Student: The target is a GNAT family acetyltransferase from Fusobacterium necrophorum: MEKKKVLHRASFGICVEEKHWGNGIGKILTHNSILLAFELGYEQIELGVFADNHRAKKMYHKFGFQEWGRIPKAYRLKDGSCHDEILMGLRKEWL

The starting binder is a nanobody: QVQLVESGGGLVQPGGSLRLSCAASRSIFGNYYIGWYRQAPGKERESVASHNPLNVKMYADSVKGRFTISRDNAKNTVYLQMNSLKPEDTAVYYCTTWNFDTEEESWGQGTQVTVSS

The two are predicted to dock like this:
Amino acid sequence: MEKKKVLHRASFGICVEEKHWGNGIGKILTHNSILLAFELGYEQIELGVFADNHRAKKMYHKFGFQEWGRIPKAYRLKDGSCHDEILMGLRKEWL
Amino acid sequence: QVQLVESGGGLVQPGGSLRLSCAASRSIFGNYYIGWYRQAPGKERESVASHNPLNVKMYADSVKGRFTISRDNAKNTVYLQMNSLKPEDTAVYYCTTWNFDTEEESWGQGTQVTVSS
Repeated sequence: MEKKKVLHRASFGICVEEKHWGNGIGKILTHNSILLAFELGYEQIELGVFADNHRAKKMYHKFGFQEWGRIPKAYRLKDGSCHDEILMGLRKEWL
Repeated sequence: QVQLVESGGGLVQPGGSLRLSCAASRSIFGNYYIGWYRQAPGKERESVASHNPLNVKMYADSVKGRFTISRDNAKNTVYLQMNSLKPEDTAVYYCTTWNFDTEEESWGQGTQVTVSS
């Protein structure tokens, strides 16, 4: 049985390539991809960013995303470093 | 790099209106964030109004219902209509753009708005 309670939500996950911090970190966030998700019937878009990725946070704020939460030490990279995740969301009704 | 020139500032009485203009050196309505910020003496620069490629218009709570951001694509110009002005709106107002593809940020030199009797 399908859970209809969350079908209105589009989740993009975390959009950081481990290869290079600061490179490619905005690639998933195009205005066309966001508009397509809303055209398909989603009512909100959710994503995560590393808390120390200030460049990506500024970009998502400029799209109108708001910070909804923080998960401490959400990711451990191969070099052993830990990163908090900032959960961000954009609701269709804000458009 | 986009060049931005603000105009339309001045001295106005409380309750009055002003229309700020931001002329851009090229088209900025495709993949650009366009914003109006202001800075009062002794305060940090704050966002006032903005428009993004999703056609989302965002306003600071302090100006909602009084200020309106708009655009004229043919003139590469963005406007800020400011109605019901209050002394606390006194600040230098800046136009800014940010390109989502290149991440290039541009700022104008600012225009002074003074609301006083």

Where do they meet?

Tutor: Mostly on the target's helices. Numbering runs sequentially along each chain, without an antibody scheme. The binder's CDR1 reaches target H31 and K62, CDR2 stretches from target H31, I34 and L35 across F63 to loop residues G64 and L95, and CDR3 meets target R55, M59, K62 and F63. All structures and changes in binding here are predictions, not measurements.

Student: What do W98F and F100Y do in the binder's CDR3?

Tutor: Predicted affinity is much lower. Both original rings lie against target M59 and K62, and F100 also touches F63. A smaller ring or an added hydroxyl may spoil that fit, but the variant cannot be placed reliably, so its contacts are unknown.

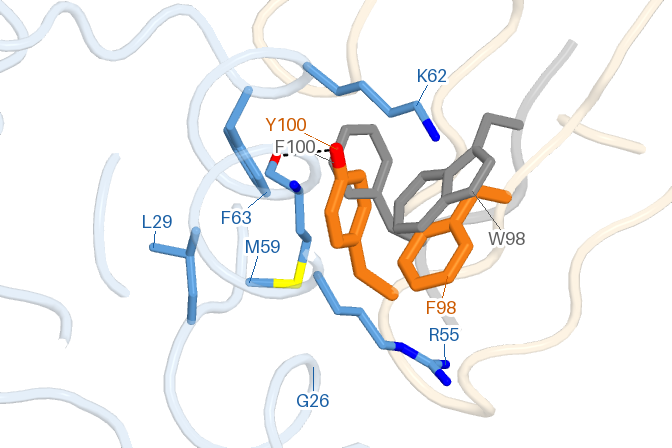
W98F and F100Y near target M59, K62 and F63, with old side chains gray, new ones orange and target residues blue. Here and below, any dashes link polar atoms that lie close in one sampled model; only those that persist from model to model count as bonds in the text.

Student: What about N31D and Y33K in CDR1?

Tutor: They are expected to reduce affinity sharply, and no trustworthy pose emerges. Binder N31 hydrogen-bonds to target H31, while Y33 rests against target K62. A lysine there could repel K62, though either mutation may be responsible.

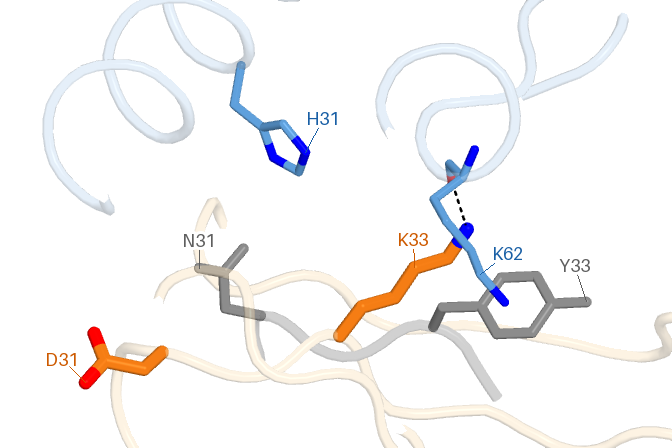
N31D and Y33K with target H31 and K62.

Student: And N52K with L54R in CDR2?

Tutor: Predicted affinity is far lower, with the pose uncertain. Binder N52 hydrogen-bonds to the backbone of target K62 and F63, and L54 sits among target H31, I34, L35 and F63. Long, charged side chains probably suit neither the close backbone contact nor that largely hydrophobic patch.

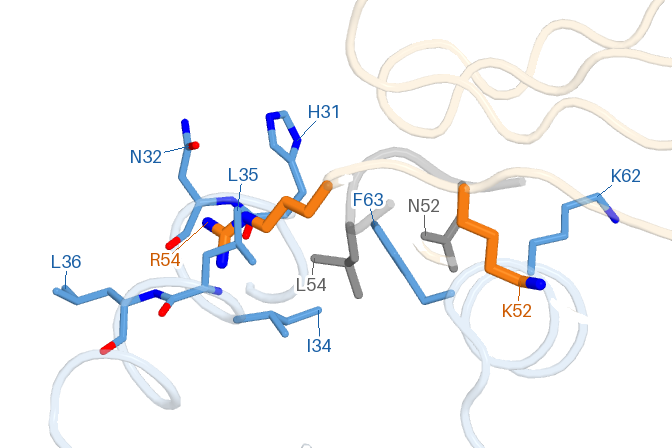
N52K and L54R, overlaid on the earlier pose, near target H31, I34, L35, K62 and F63.

Student: How does N52S with E103G fare?

Tutor: Its predicted affinity is lower. Serine keeps the backbone hydrogen bond to target F63 but loses the one to K62, and glycine gives up CDR3's salt bridge to target R55. Binder N31 also loses its bond to target H31. A new contact from binder V56 to target G64 apparently cannot compensate.

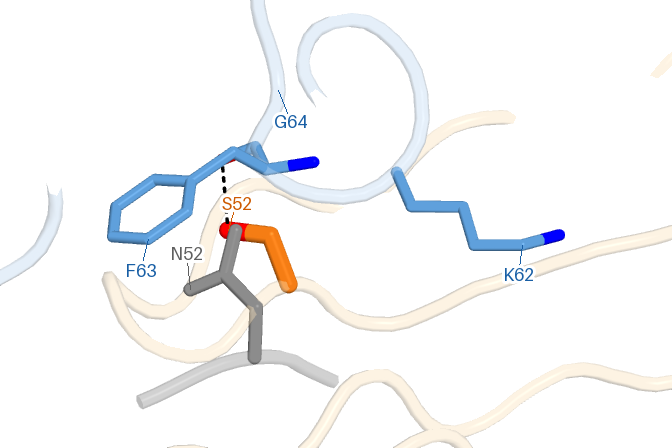
N52S beside target K62, F63 and G64.

Student: What happens with L54Y and F100Y?

Tutor: The pair is expected to reduce affinity greatly. Both original side chains touch target F63 in mostly nonpolar surroundings, where hydroxyls may lack partners. Without a dependable pose, that remains an inference.

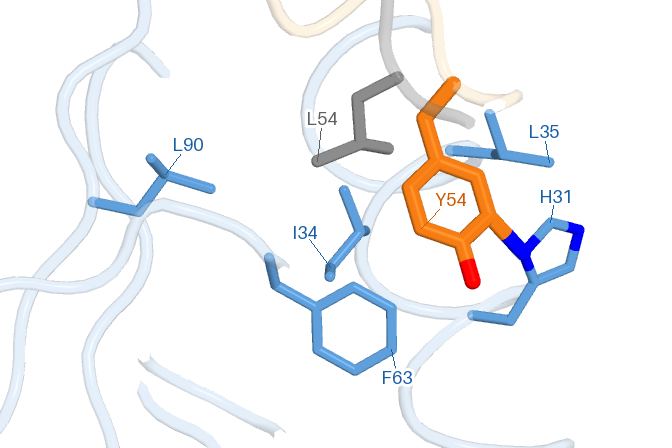
L54Y among target H31, I34, L35 and F63.

Student: And F100L with E103D?

Tutor: Predicted affinity is much lower, and the binder has no convincing placement. Leucine lacks the flat ring that covers target M59, K62 and F63, while aspartate keeps the charge but may be too short to reach target R55.

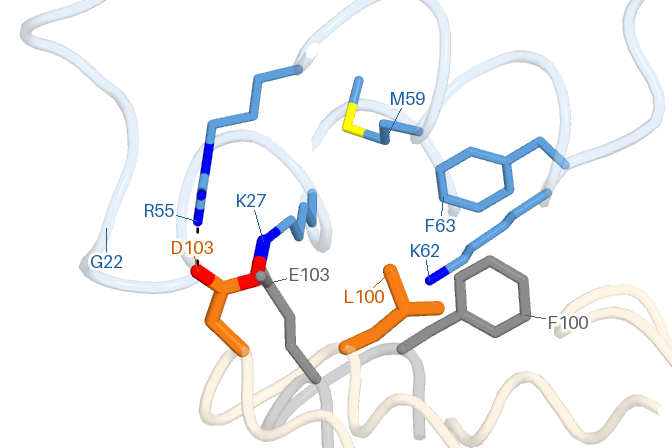
F100L and E103D near target R55, M59, K62 and F63.

Student: What of Y33S with D101E?

Tutor: Predicted affinity is lower, and the pose is doubtful. Binder D101 in CDR3 has no stable target contact to lose, so suspicion falls on removing the ring beside target K62, although the mutations are not separated.

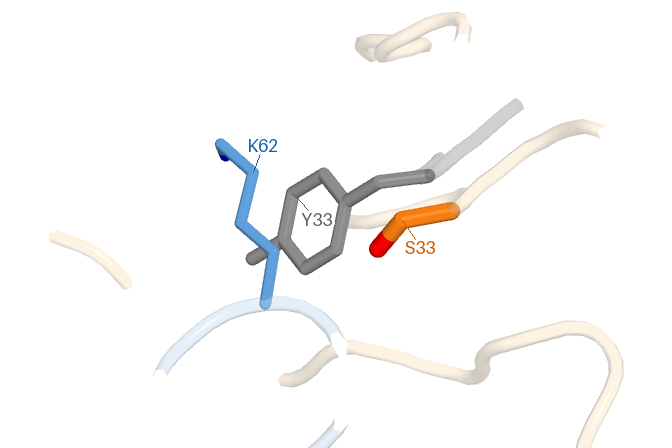
Y33S next to target K62.

Student: How about P53R and V56I in CDR2?

Tutor: Predicted affinity is essentially unchanged. Arginine touches target H31 as proline does, and the larger isoleucine reaches target W94 as well as L95. However, binder N31 loses its hydrogen bond and N52 its packing against target F63, so gains and losses may cancel. The starting sequence remains the best design so far.

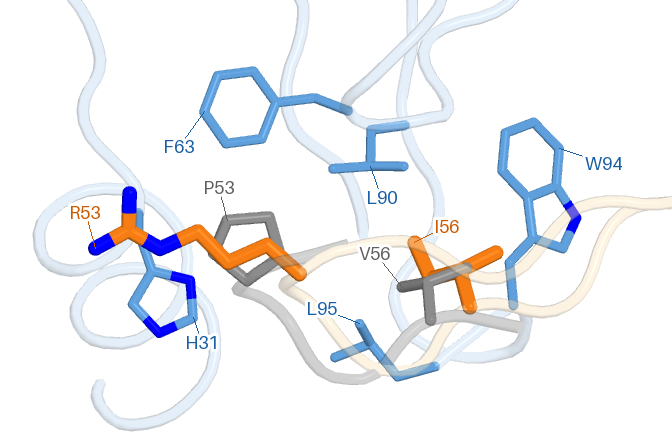
P53R and V56I with target H31, W94 and L95.

Student: What do Y33Q and F100Q give?

Tutor: A much lower predicted affinity, with no reliable pose. Polar amides replace the rings against target M59, K62 and F63, and probably cover these side chains poorly. Even lysine offers a nonpolar stem for a ring to lie along.

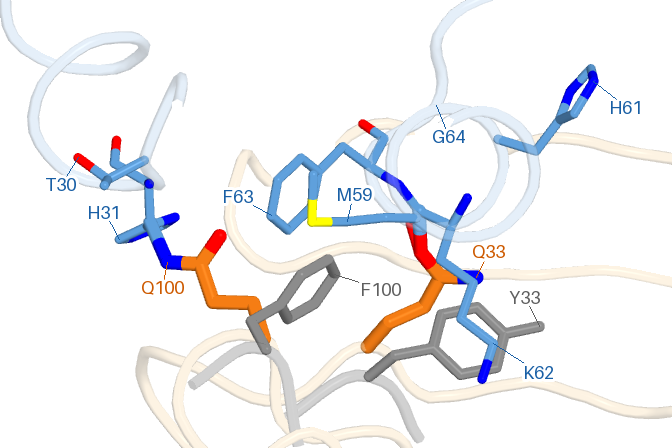
Y33Q and F100Q near target M59, K62 and F63.

Student: And Y33I with P53L?

Tutor: These are expected to reduce affinity substantially, and the binder's position becomes uncertain. The original residues touch target K62 and H31, respectively. Both replacements are hydrophobic, so those contacts offer no clear explanation.

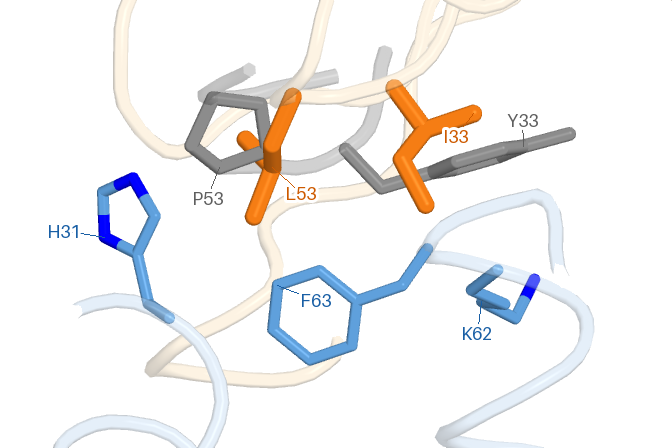
Y33I and P53L with target H31, K62 and F63.

Student: What about N52I and L54W?

Tutor: Predicted affinity is far lower. Isoleucine's side chain cannot make N52's hydrogen bonds to the target backbone, and tryptophan may crowd the space by target I34 and L35. No credible pose is available to check either idea.

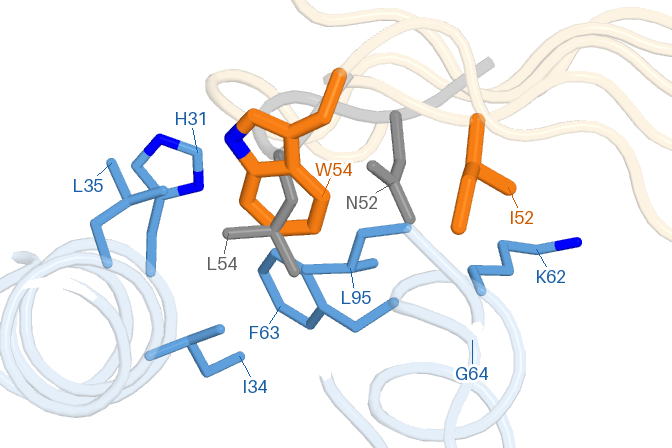
N52I and L54W near target I34, L35, K62 and F63.

Student: How does Y33H with V56I do?

Tutor: Predicted affinity is higher, making this the best design so far. Histidine still lies against target K62, and isoleucine against target L95. The extra methyl group might improve packing, but the partners are unchanged and do not reveal which mutation helps.

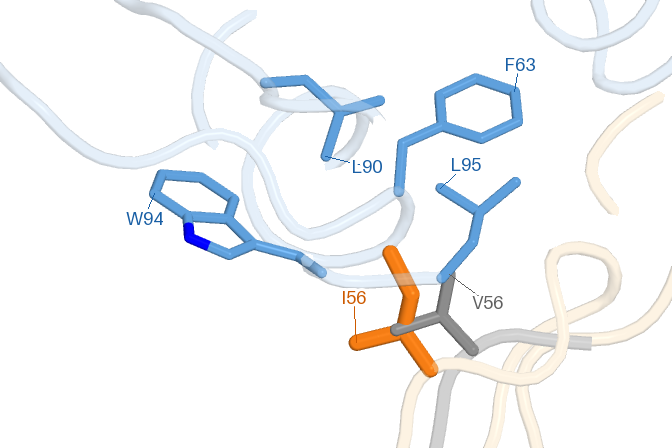
V56I beside target W94 and L95.

Student: Building on that, what do L54M and W98Y do?

Tutor: They are expected to reduce affinity markedly, leaving the pose unresolved. Binder L54 now contacts target H31, I34 and L35, and W98 still covers target M59 and K62. Flexible methionine and a smaller ring may fill those spaces less well.

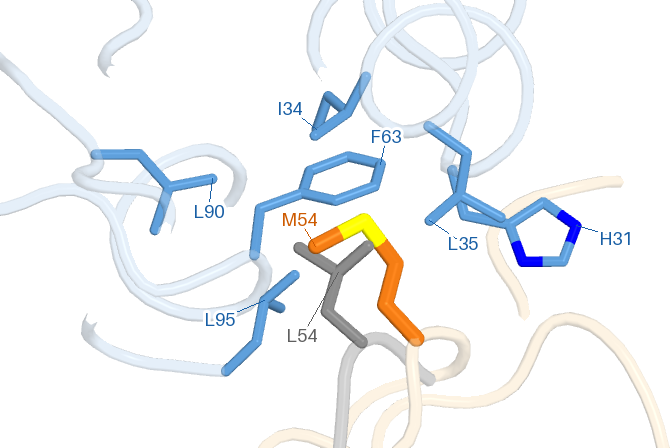
L54M among target H31, I34 and L35.

Student: And H33S with M58F?

Tutor: This variant's predicted affinity is lower. Serine only grazes target K62, while phenylalanine in CDR2 meets target G64 just as methionine does. Binder F100 gains a contact with target H31, but the thinner cover over K62 plausibly matters more.

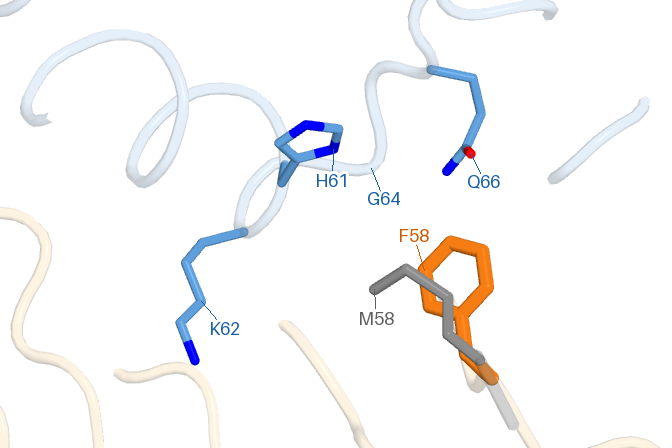
M58F near target H61, K62, G64 and Q66.

Student: What follows from W98A and F100Y?

Tutor: Much lower predicted affinity, and no dependable pose. Alanine removes the large ring against target M59 and K62, probably leaving a gap. Every variant carrying F100Y fares badly, but each also has another mutation.

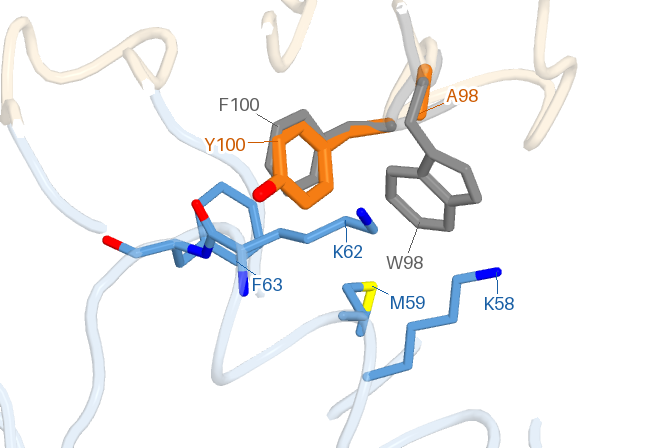
W98A and F100Y, overlaid on the earlier pose, near target M59, K62 and F63.

Student: What about H33L and P53W?

Tutor: They are expected to enhance affinity, and both carry forward in the best design so far. Leucine keeps the contact with target K62. Tryptophan hydrogen-bonds to target H31 and lies against K62 and F63, so it may help by bridging them, though it is not tested alone. Binder I56 gains target W94, and F100 meets target K27, including through a backbone hydrogen bond. In exchange, binder N31 loses its bond to target H31, and L54 leaves H31 and L35.

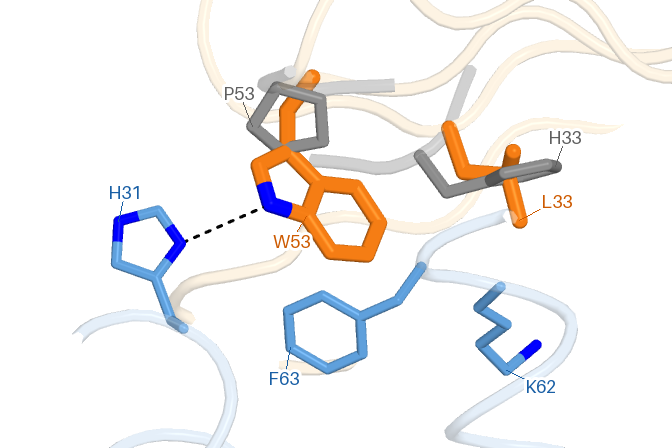
H33L and P53W with target H31, K62 and F63.

Student: And W53D with E103D?

Tutor: Predicted affinity is far lower, with no reliable placement. Aspartate cannot match tryptophan's coverage of target H31, K62 and F63. Binder E103 by now touches target K27 and forms a salt bridge with it, which a shorter acid may strain.

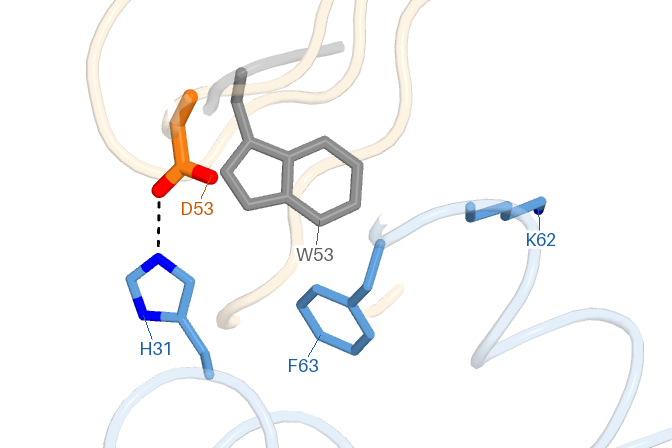
W53D near target H31, K62 and F63.

Student: Which design is best overall?

Tutor: The one carrying Y33L, P53W and V56I. Its predicted affinity is much higher than at the start, and its modelled interface is moderately confident. Its sequence is: QVQLVESGGGLVQPGGSLRLSCAASRSIFGNYLIGWYRQAPGKERESVASHNWLNIKMYADSVKGRFTISRDNAKNTVYLQMNSLKPEDTAVYYCTTWNFDTEEESWGQGTQVTVSS

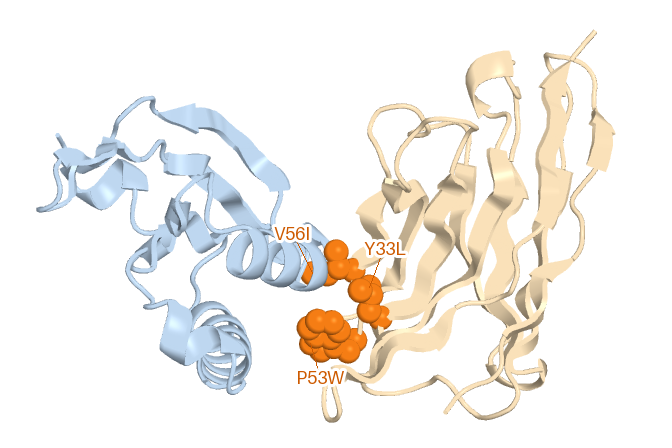
The final complex, with the target pale blue, the binder pale orange and side chains that differ from the start as orange spheres.

Student: So what does this target want from a binder?

Tutor: The predictions favor broad, largely nonpolar cover over its helices. That means binder W98 against target M59 and K62, F100 against target K27, I28, H31 and F63, and W53 spanning target H31, K62 and F63. Binder position 33 suits leucine, histidine or tyrosine alongside target K62. At the edge, binder L54 meets target I34, I56 meets W94 and L95, and M58 meets G64. The favored polar anchors are binder N52, bonded to the target backbone, and E103, paired with target K27.

The predictions argue against replacing W98 or F100, swapping out L54, removing N52's amide, shortening E103, or putting serine, glutamine or lysine at 33. Because mutations always come in pairs, these are leanings rather than verdicts on single residues.